The binder, a nanobody, covers a mostly helical surface of coenzyme PQQ synthesis protein D (PqqD) from Streptomycetaceae, where hydrophobic side chains lie among polar and charged ones.

Target sequence: MRYRIATDVVWMADDGEVRLYDAGSGEFQTLNSTAAELWLLVSEGRTVDAVVTETVRRYALEDTAQAAVVARDVRDFLDSLAGQGLLLAADAPAPAPAPGPSA

Starting binder: QVQLVETGGGLVQPGGSLRLSCTASGFKFSFFGMNWVRQAPGKGLEWLSGISGLTGITSYADSVKGRFTISRDNAKNTLYLQMNSLQPDDTAVYFCARGRGYRTSEDLDEFDYWGQGTQVTVSS

Structure prediction before any mutation:
């Protein structure tokens, strides 16, 4: 499973945050530094599972119980952005070769 | 180490205002939901207000709605409680508490770290 950013959303990263404009709703939103990290991982074309794994690595300090809470919360947060129409399920077409970190 | 340190308590007259601060360290503050809880003399703990991580959504107990305002400054790792229209019944020790995840909860069992508390006394 992966999400992609909705085409009518304009966004920019600035100073560790992400500013969003949803042209469809006319609404502005700012994602704080931690929410911005999640948004950026999605923008790189990562799967939901990969976003969860990386976020758990960053925030769950070797505590298995905390890791499960963080994982659930990351999934719920991404689903909430999709519920707002900011993210879309990326079912088709097959993704173009992504410019990976090694590109 | 996770630490939460409350400041800003004191003596105030009825109808007065105070602003409490809670400075956090030892964890990535912006992810976690944060809460204010109080304990009046001889009473149990009462959840007052929470503010989520990630989204900044706020919630309030009915007893403080319209009088108290929770906020956070993630750049300063600081949680705030603005308390207006204080009455003698608001006399208590006030604690900040970290939620286990980004969401807030009224359930005190969902808080894993607590500050030492700051005394607020509302008296003539």
């Amino acid at each position: 499973m992966r999400y992609r950013i909705a085409t009518d959303v304009v966004w920019m990263a600035d100073d560790g945050e992400v500013r969003l404009y949803d042209a469809g709703s006319g609404e502005f939103q700012t994602l704080n530094s931690t929410a911005a990290e999640l948004w950026l991982l999605v923008s790189e074309g990562r799967t939901v599972d990969a976003v969860v794994t990386e976020t758990v690595r960053r925030y769950a300090l070797e505590d298995t119980a905390q890791a499960a809470v963080v994982a659930r919360d990351v999934r719920d947060f991404l689903d909430s952005l999709a519920g707002q129409g900011l993210l879309l399920a990326a079912d088709a077409p097959a993704p173009a070769p992504a410019p990976g970190p090694s590109a | 180490q996770v630490q939460l340190v409350e400041t800003g308590g004191g003596l105030v007259q009825p109808g007065g205002s105070l602003r409490l601060s809670c400075t956090a360290s030892g964890f990535k503050f912006s992810f976690f939901g944060m809460n204010w809880v109080r304990q009046a003399p001889g009473k149990g703990l009462e959840w007052l207000s929470g503010i989520s991580g990630l989204t900044g959504i706020t919630s309030y107990a009915d007893s403080v709605k319209g009088r108290f305002t929770i906020s956070r400054d993630n750049a300063k790792n600081t949680l705030y409680l603005q308390m207006n229209s204080l009455q003698p019944d608001d006399t208590a020790v006030y604690f900040c508490a970290r939620g286990r995840g980004y969401r807030t909860s009224e359930d005190l069992d969902e808080f894993d770290y607590w500050g030492q508390g700051t005394q607020v006394t509302v008296s003539s």

All structures and binding outcomes here are computed, not measured. Numbering runs sequentially along each chain rather than following an antibody scheme, and residues are the binder's unless marked as the target's.

## Candidate 1

We begin with S30→E and F32→Y in CDR1, plus Y102→F and R103→S in CDR3. S30 hydrogen-bonds to target T34, F32 touches target Q66, Y102 lies against target D73 and F77, and R103 forms a salt bridge with target D76. Once these changes are in the sequence, predicted affinity is much higher, and we keep them all.

E30 hydrogen-bonds to target S33 and T34, Y32 to target Q66, and S103 to target D73. F102 additionally reaches target V74, while R100 settles against target A65, Q66 and V69. Glutamate plausibly suits the exposed backbone at the start of a target helix, but no change can be credited alone.

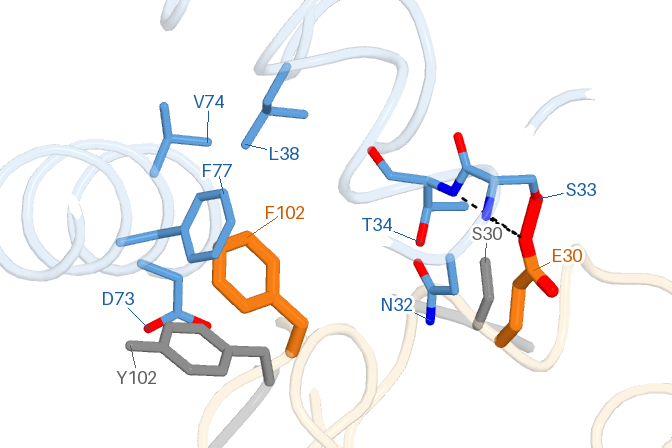
Y102→F and S30→E near target S33, T34, D73 and V74, with old side chains gray, new ones orange and target residues blue. Throughout, dashed lines are the polar contacts of just the one model drawn; the text goes by what most predictions agree on, which may be fewer bonds.

## Candidate 2

E30→S and F102→G alter contacts around target T34 and V74, while T104→S and D109→S replace residues without steady contacts. If we introduce them, we expect much looser binding. No reliable pose emerges, possibly because glycine leaves the ring's hydrophobic site empty.

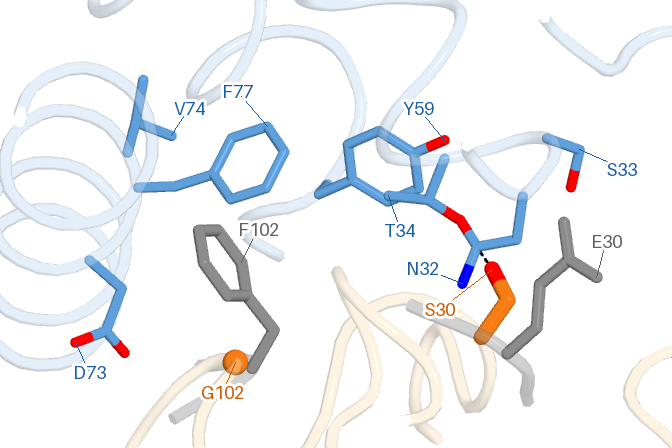
E30→S and F102→G near target S33, T34, V74 and F77.

## Candidate 3

R100→N replaces an arginine that pairs with target D63 and lies along target A65, Q66 and V69. F102→Y adds a hydroxyl to the ring beside target V74. With both, the binder's modelled hold loosens sharply. Its placement is uncertain, but asparagine may be too short to replace arginine.

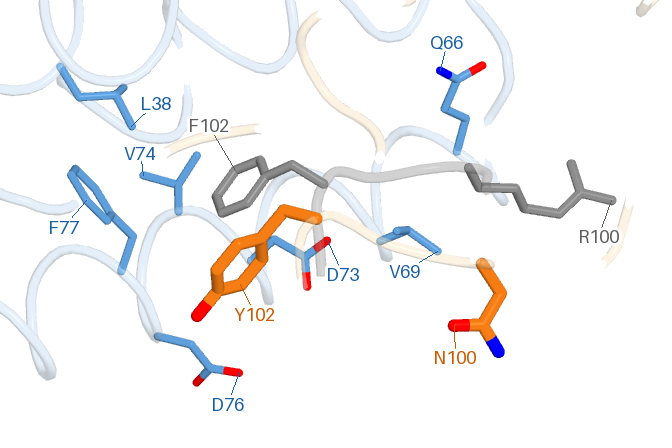
F102→Y and R100→N near target Q66, V69, D73 and V74.

## Candidate 4

E30→S shortens the side chain bonded to target S33 and T34, and T104→E changes a residue with no steady partner. When they enter the best design so far, predicted binding declines. S30 bonds only to target T34, through backbone, and E104 finds no partner, so losing target S33 is a plausible cause.

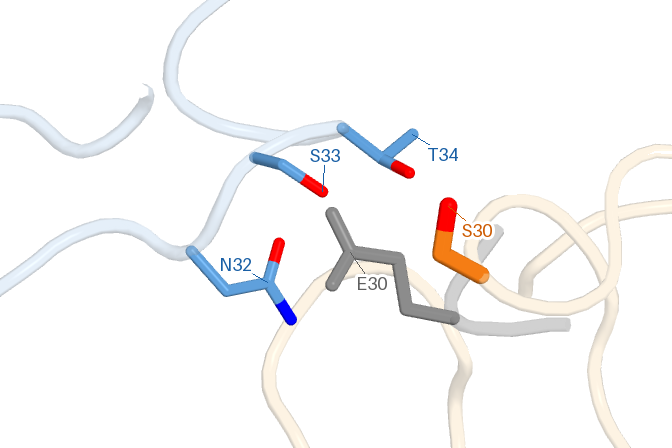
E30→S near target N32, S33 and T34.

## Candidate 5

G33→S in CDR1 and I57→T in CDR2 change residues without steady target contacts. This variant is predicted to leave the binder better able to bind, and both changes carry forward.

Neither new residue engages the target. Elsewhere, E110 gains contact with target V69, and binder T55 leaves target F77. The loops may shift, but the contacts do not clearly explain the gain.

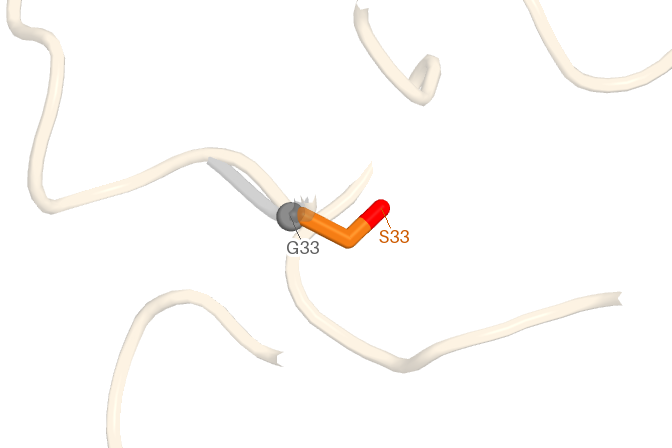
G33→S, with no target residue close enough to draw.

## Candidate 6

R100→N alters the contact along target A65, Q66 and V69, and G101→L enlarges a residue that grazes target V69, V70 and D73. Once both are present, computed affinity is far lower. There is no dependable pose; leucine may crowd the helix while asparagine gives up packing.

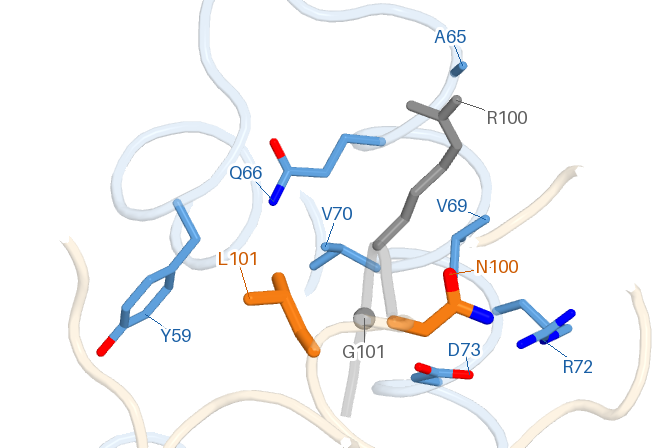
R100→N and G101→L laid onto the earlier design's pose, near target Q66, V69, V70 and D73.

## Candidate 7

E30→S, Y32→F, F102→Y and S103→R restore the starting residues at positions touching target S33, Q66, V74 and D73, respectively. If we introduce them, we expect much looser binding. Although the pose is unresolved, the result supports the value of the first set of changes as a group.

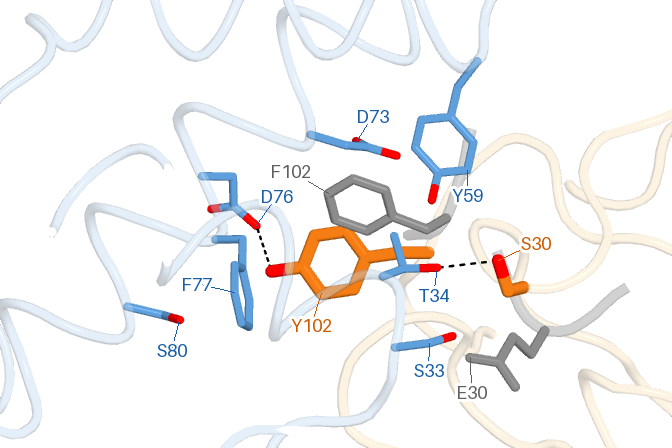
F102→Y and E30→S near target S33, T34, D73 and F77.

## Candidate 8

F31→H changes the ring against target T34, T55, Y59 and V70, and F102→P removes the one against target L38, D73, V74 and F77. With these changes, the predicted hold loosens greatly. The binder cannot be placed reliably. Histidine's polarity and proline's backbone constraints could both disrupt hydrophobic packing.

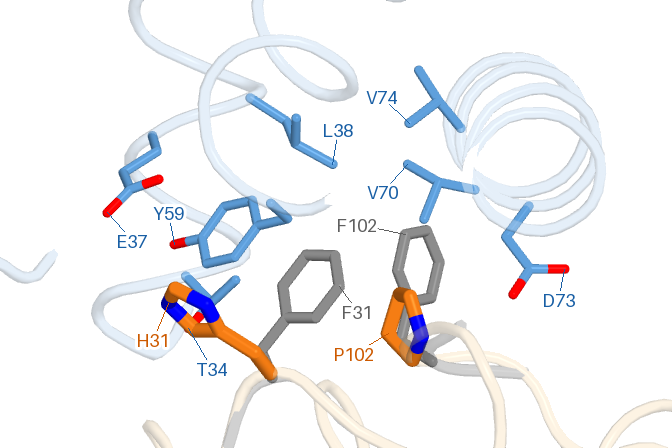
F31→H and F102→P laid onto the earlier design's pose, near target T34, L38, Y59 and V74.

## Candidate 9

R98→Q changes a residue that brushes target Q66. E110→Y replaces one that touches target V69 and forms a salt bridge with target R72. When they enter the best design so far, computed binding declines steeply.

Q98 still brushes target Q66, and Y110 touches target V69 but loses the salt bridge. K28 also parts from target E37, and F102 from target L38, suggesting a wider disturbance.

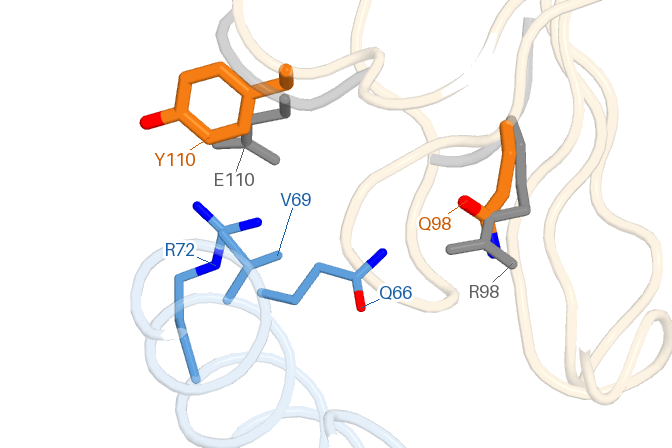
E110→Y and R98→Q near target Q66, V69 and R72.

## Candidate 10

R100→I and F102→H replace the side chains lying along target Q66 and against target V74, respectively. This variant is expected to leave the binder far less able to bind. Without a trustworthy pose, we can only infer that isoleucine lacks reach or histidine is too polar.

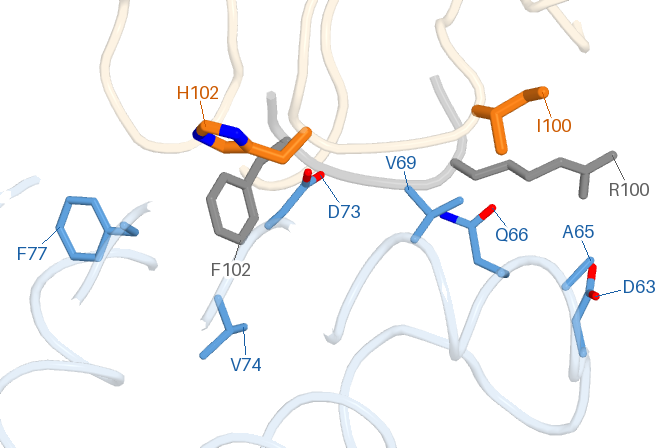
F102→H and R100→I near target Q66, V69, V74 and F77.

## Candidate 11

Y32→V replaces a hydrogen-bond partner of target Q66, and G101→R puts a long side chain where glycine skims target V69, V70 and D73. Once both are in, predicted affinity is much lower. No clear pose forms. Like leucine earlier, arginine may not fit at position 101, though neither is tested alone.

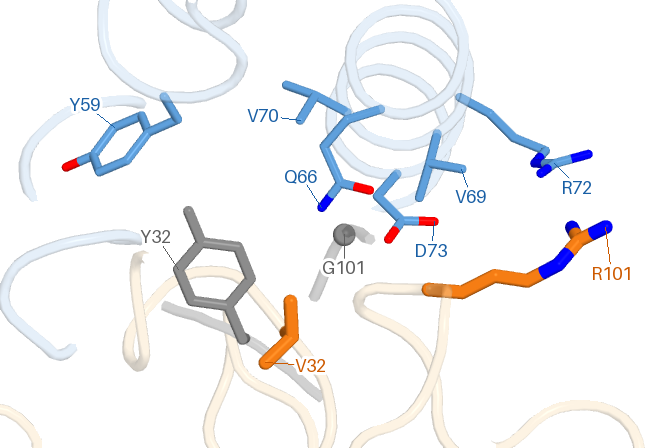
G101→R and Y32→V near target Q66, V69, V70 and D73.

## Candidate 12

F31→W enlarges the ring touching target T34, T55, Y59 and V70, while R98→P alters a glancing contact with target Q66. If we introduce both, we expect far looser binding.

W31 misses target V70, P98 has no steady contact, F102 loses target F77, and E110 loses target V69. The larger ring or a proline-distorted CDR3 could be responsible.

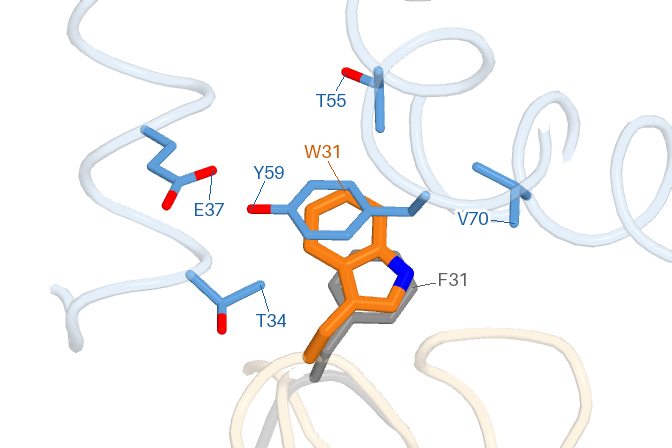
F31→W near target T34, T55, Y59 and V70.

## Candidate 13

K28→Y replaces a lysine that pairs with target E37 and rests on target Y59. S103→T adds a methyl group beside target D73. With both, the modelled hold loosens markedly. Y28 still meets target Y59 and T103 keeps serine's contacts, making the lost salt bridge the likelier cause.

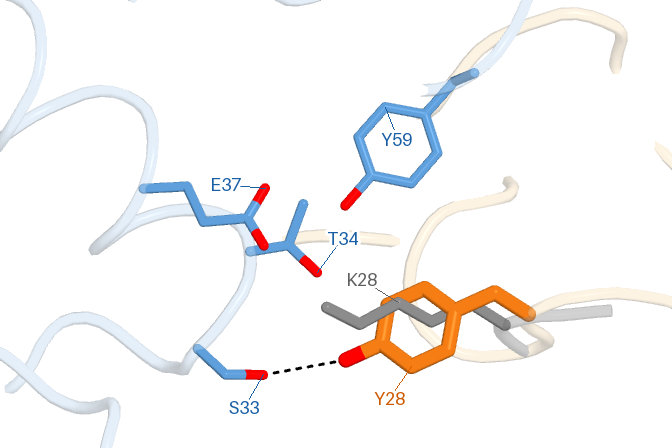
K28→Y near target E37 and Y59.

## Candidate 14

G99→S and T104→G change CDR3 residues that have no steady target partner. When they enter the best design so far, predicted binding improves, and we keep both.

Neither makes a steady contact itself, but E30 and G53 gain backbone hydrogen bonds with target T34, which F102 now touches. In exchange, E30 loses its bond to the backbone of target S33, F31 leaves target V70, and L54 leaves target T34. Relocating a flexible glycine may let the loop settle differently.

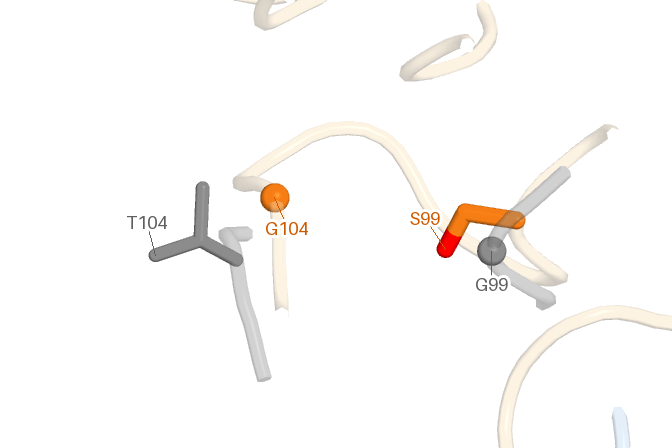
G99→S and T104→G, with no target residue near enough to show.

## Candidate 15

F102→Y modifies the ring among target T34, L38, D73 and V74, and S103→G removes a side chain bonded to target D73. This variant is predicted to leave the binder much less able to bind. The pose is uncertain; burying one hydroxyl and removing another from its partner may both be costly.

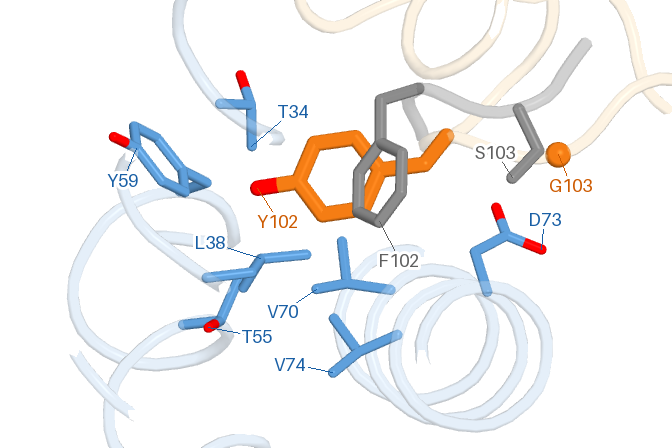
F102→Y and S103→G near target T34, L38, D73 and V74.

## Candidate 16

K28→L removes the charge facing target E37, and F31→Y adds a hydroxyl to the ring against target T34, T55 and Y59. Once both are present, computed affinity is far lower. No convincing pose appears, but the result fits a preference for positive charge at 28 and an unmodified phenyl ring at 31.

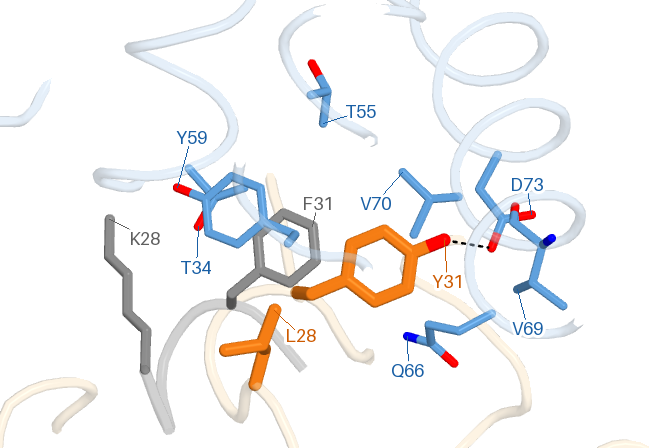
F31→Y and K28→L near target T34, T55 and Y59.

## Candidate 17

F102→Y, beside target L38 and V74, now accompanies S103→N, which lengthens a partner of target D73. If we introduce them, we expect much looser binding. The placement is unreliable, and keeping position 103 polar does not rescue the tyrosine variant.

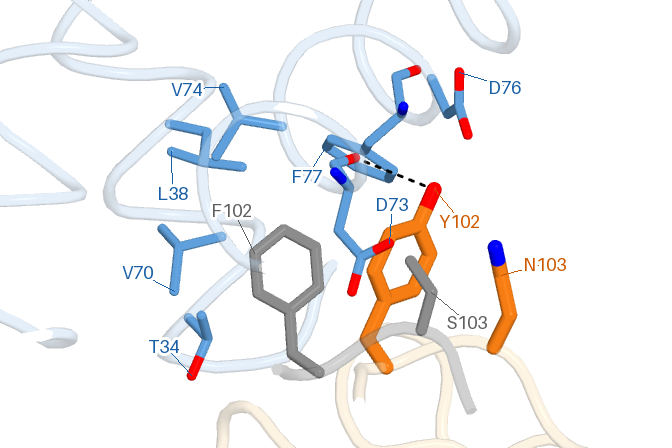
F102→Y and S103→N near target L38, D73, V74 and D76.

## Candidate 18

E30→S shortens the partner of target S33, and F102→Y alters the ring against target L38 and V74. With both, the predicted hold loosens greatly, and no dependable pose remains. E30→S costs less in candidate 4, which casts suspicion on tyrosine, although the backgrounds differ and the starting design does accommodate it.

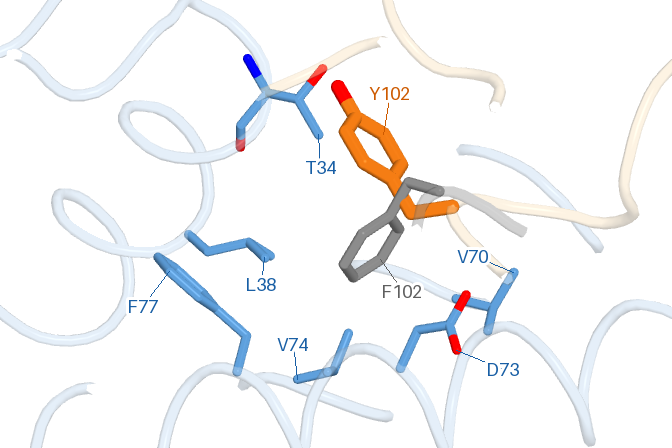
F102→Y laid onto the earlier design's pose, near target T34, L38, D73 and V74.

## What the target favors

The best design overall is candidate 14, predicted to bind far better than the start. It carries S30→E, F32→Y, G33→S, I57→T, G99→S, Y102→F, R103→S and T104→G.

Final binder: QVQLVETGGGLVQPGGSLRLSCTASGFKFEFYSMNWVRQAPGKGLEWLSGISGLTGTTSYADSVKGRFTISRDNAKNTLYLQMNSLQPDDTAVYFCARSRGFSGSEDLDEFDYWGQGTQVTVSS

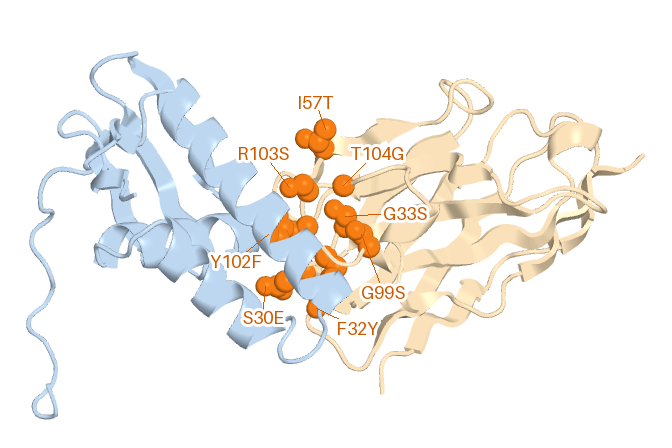
The final complex, with the target pale blue, the binder pale orange and side chains that differ from the start as orange spheres.

The predictions favor phenylalanine at 31, against target T34, T55 and Y59, and at 102, against target L38 and V74. Around these rings they favor matched polar partners: K28 with target E37, E30 with target S33, Y32 with target Q66, S103 with target D73, and E110 with target R72. The long R100 side chain lies along target A65, Q66 and V69. In CDR2, G53 and L54 supply backbone hydrogen bonds to target N32, and L54 covers target A35 and F77.

Because changes always come in groups, individual preferences remain inferences. The predictions argue against polar or larger rings at 31 and 102, bulk at G101, shorter side chains at 30 and 100, and loss of charge at 28 or 110. Small residues at loop positions without direct contacts, such as 33, 57, 99 and 104, are worth exploring, since they may adjust how the contacting residues sit.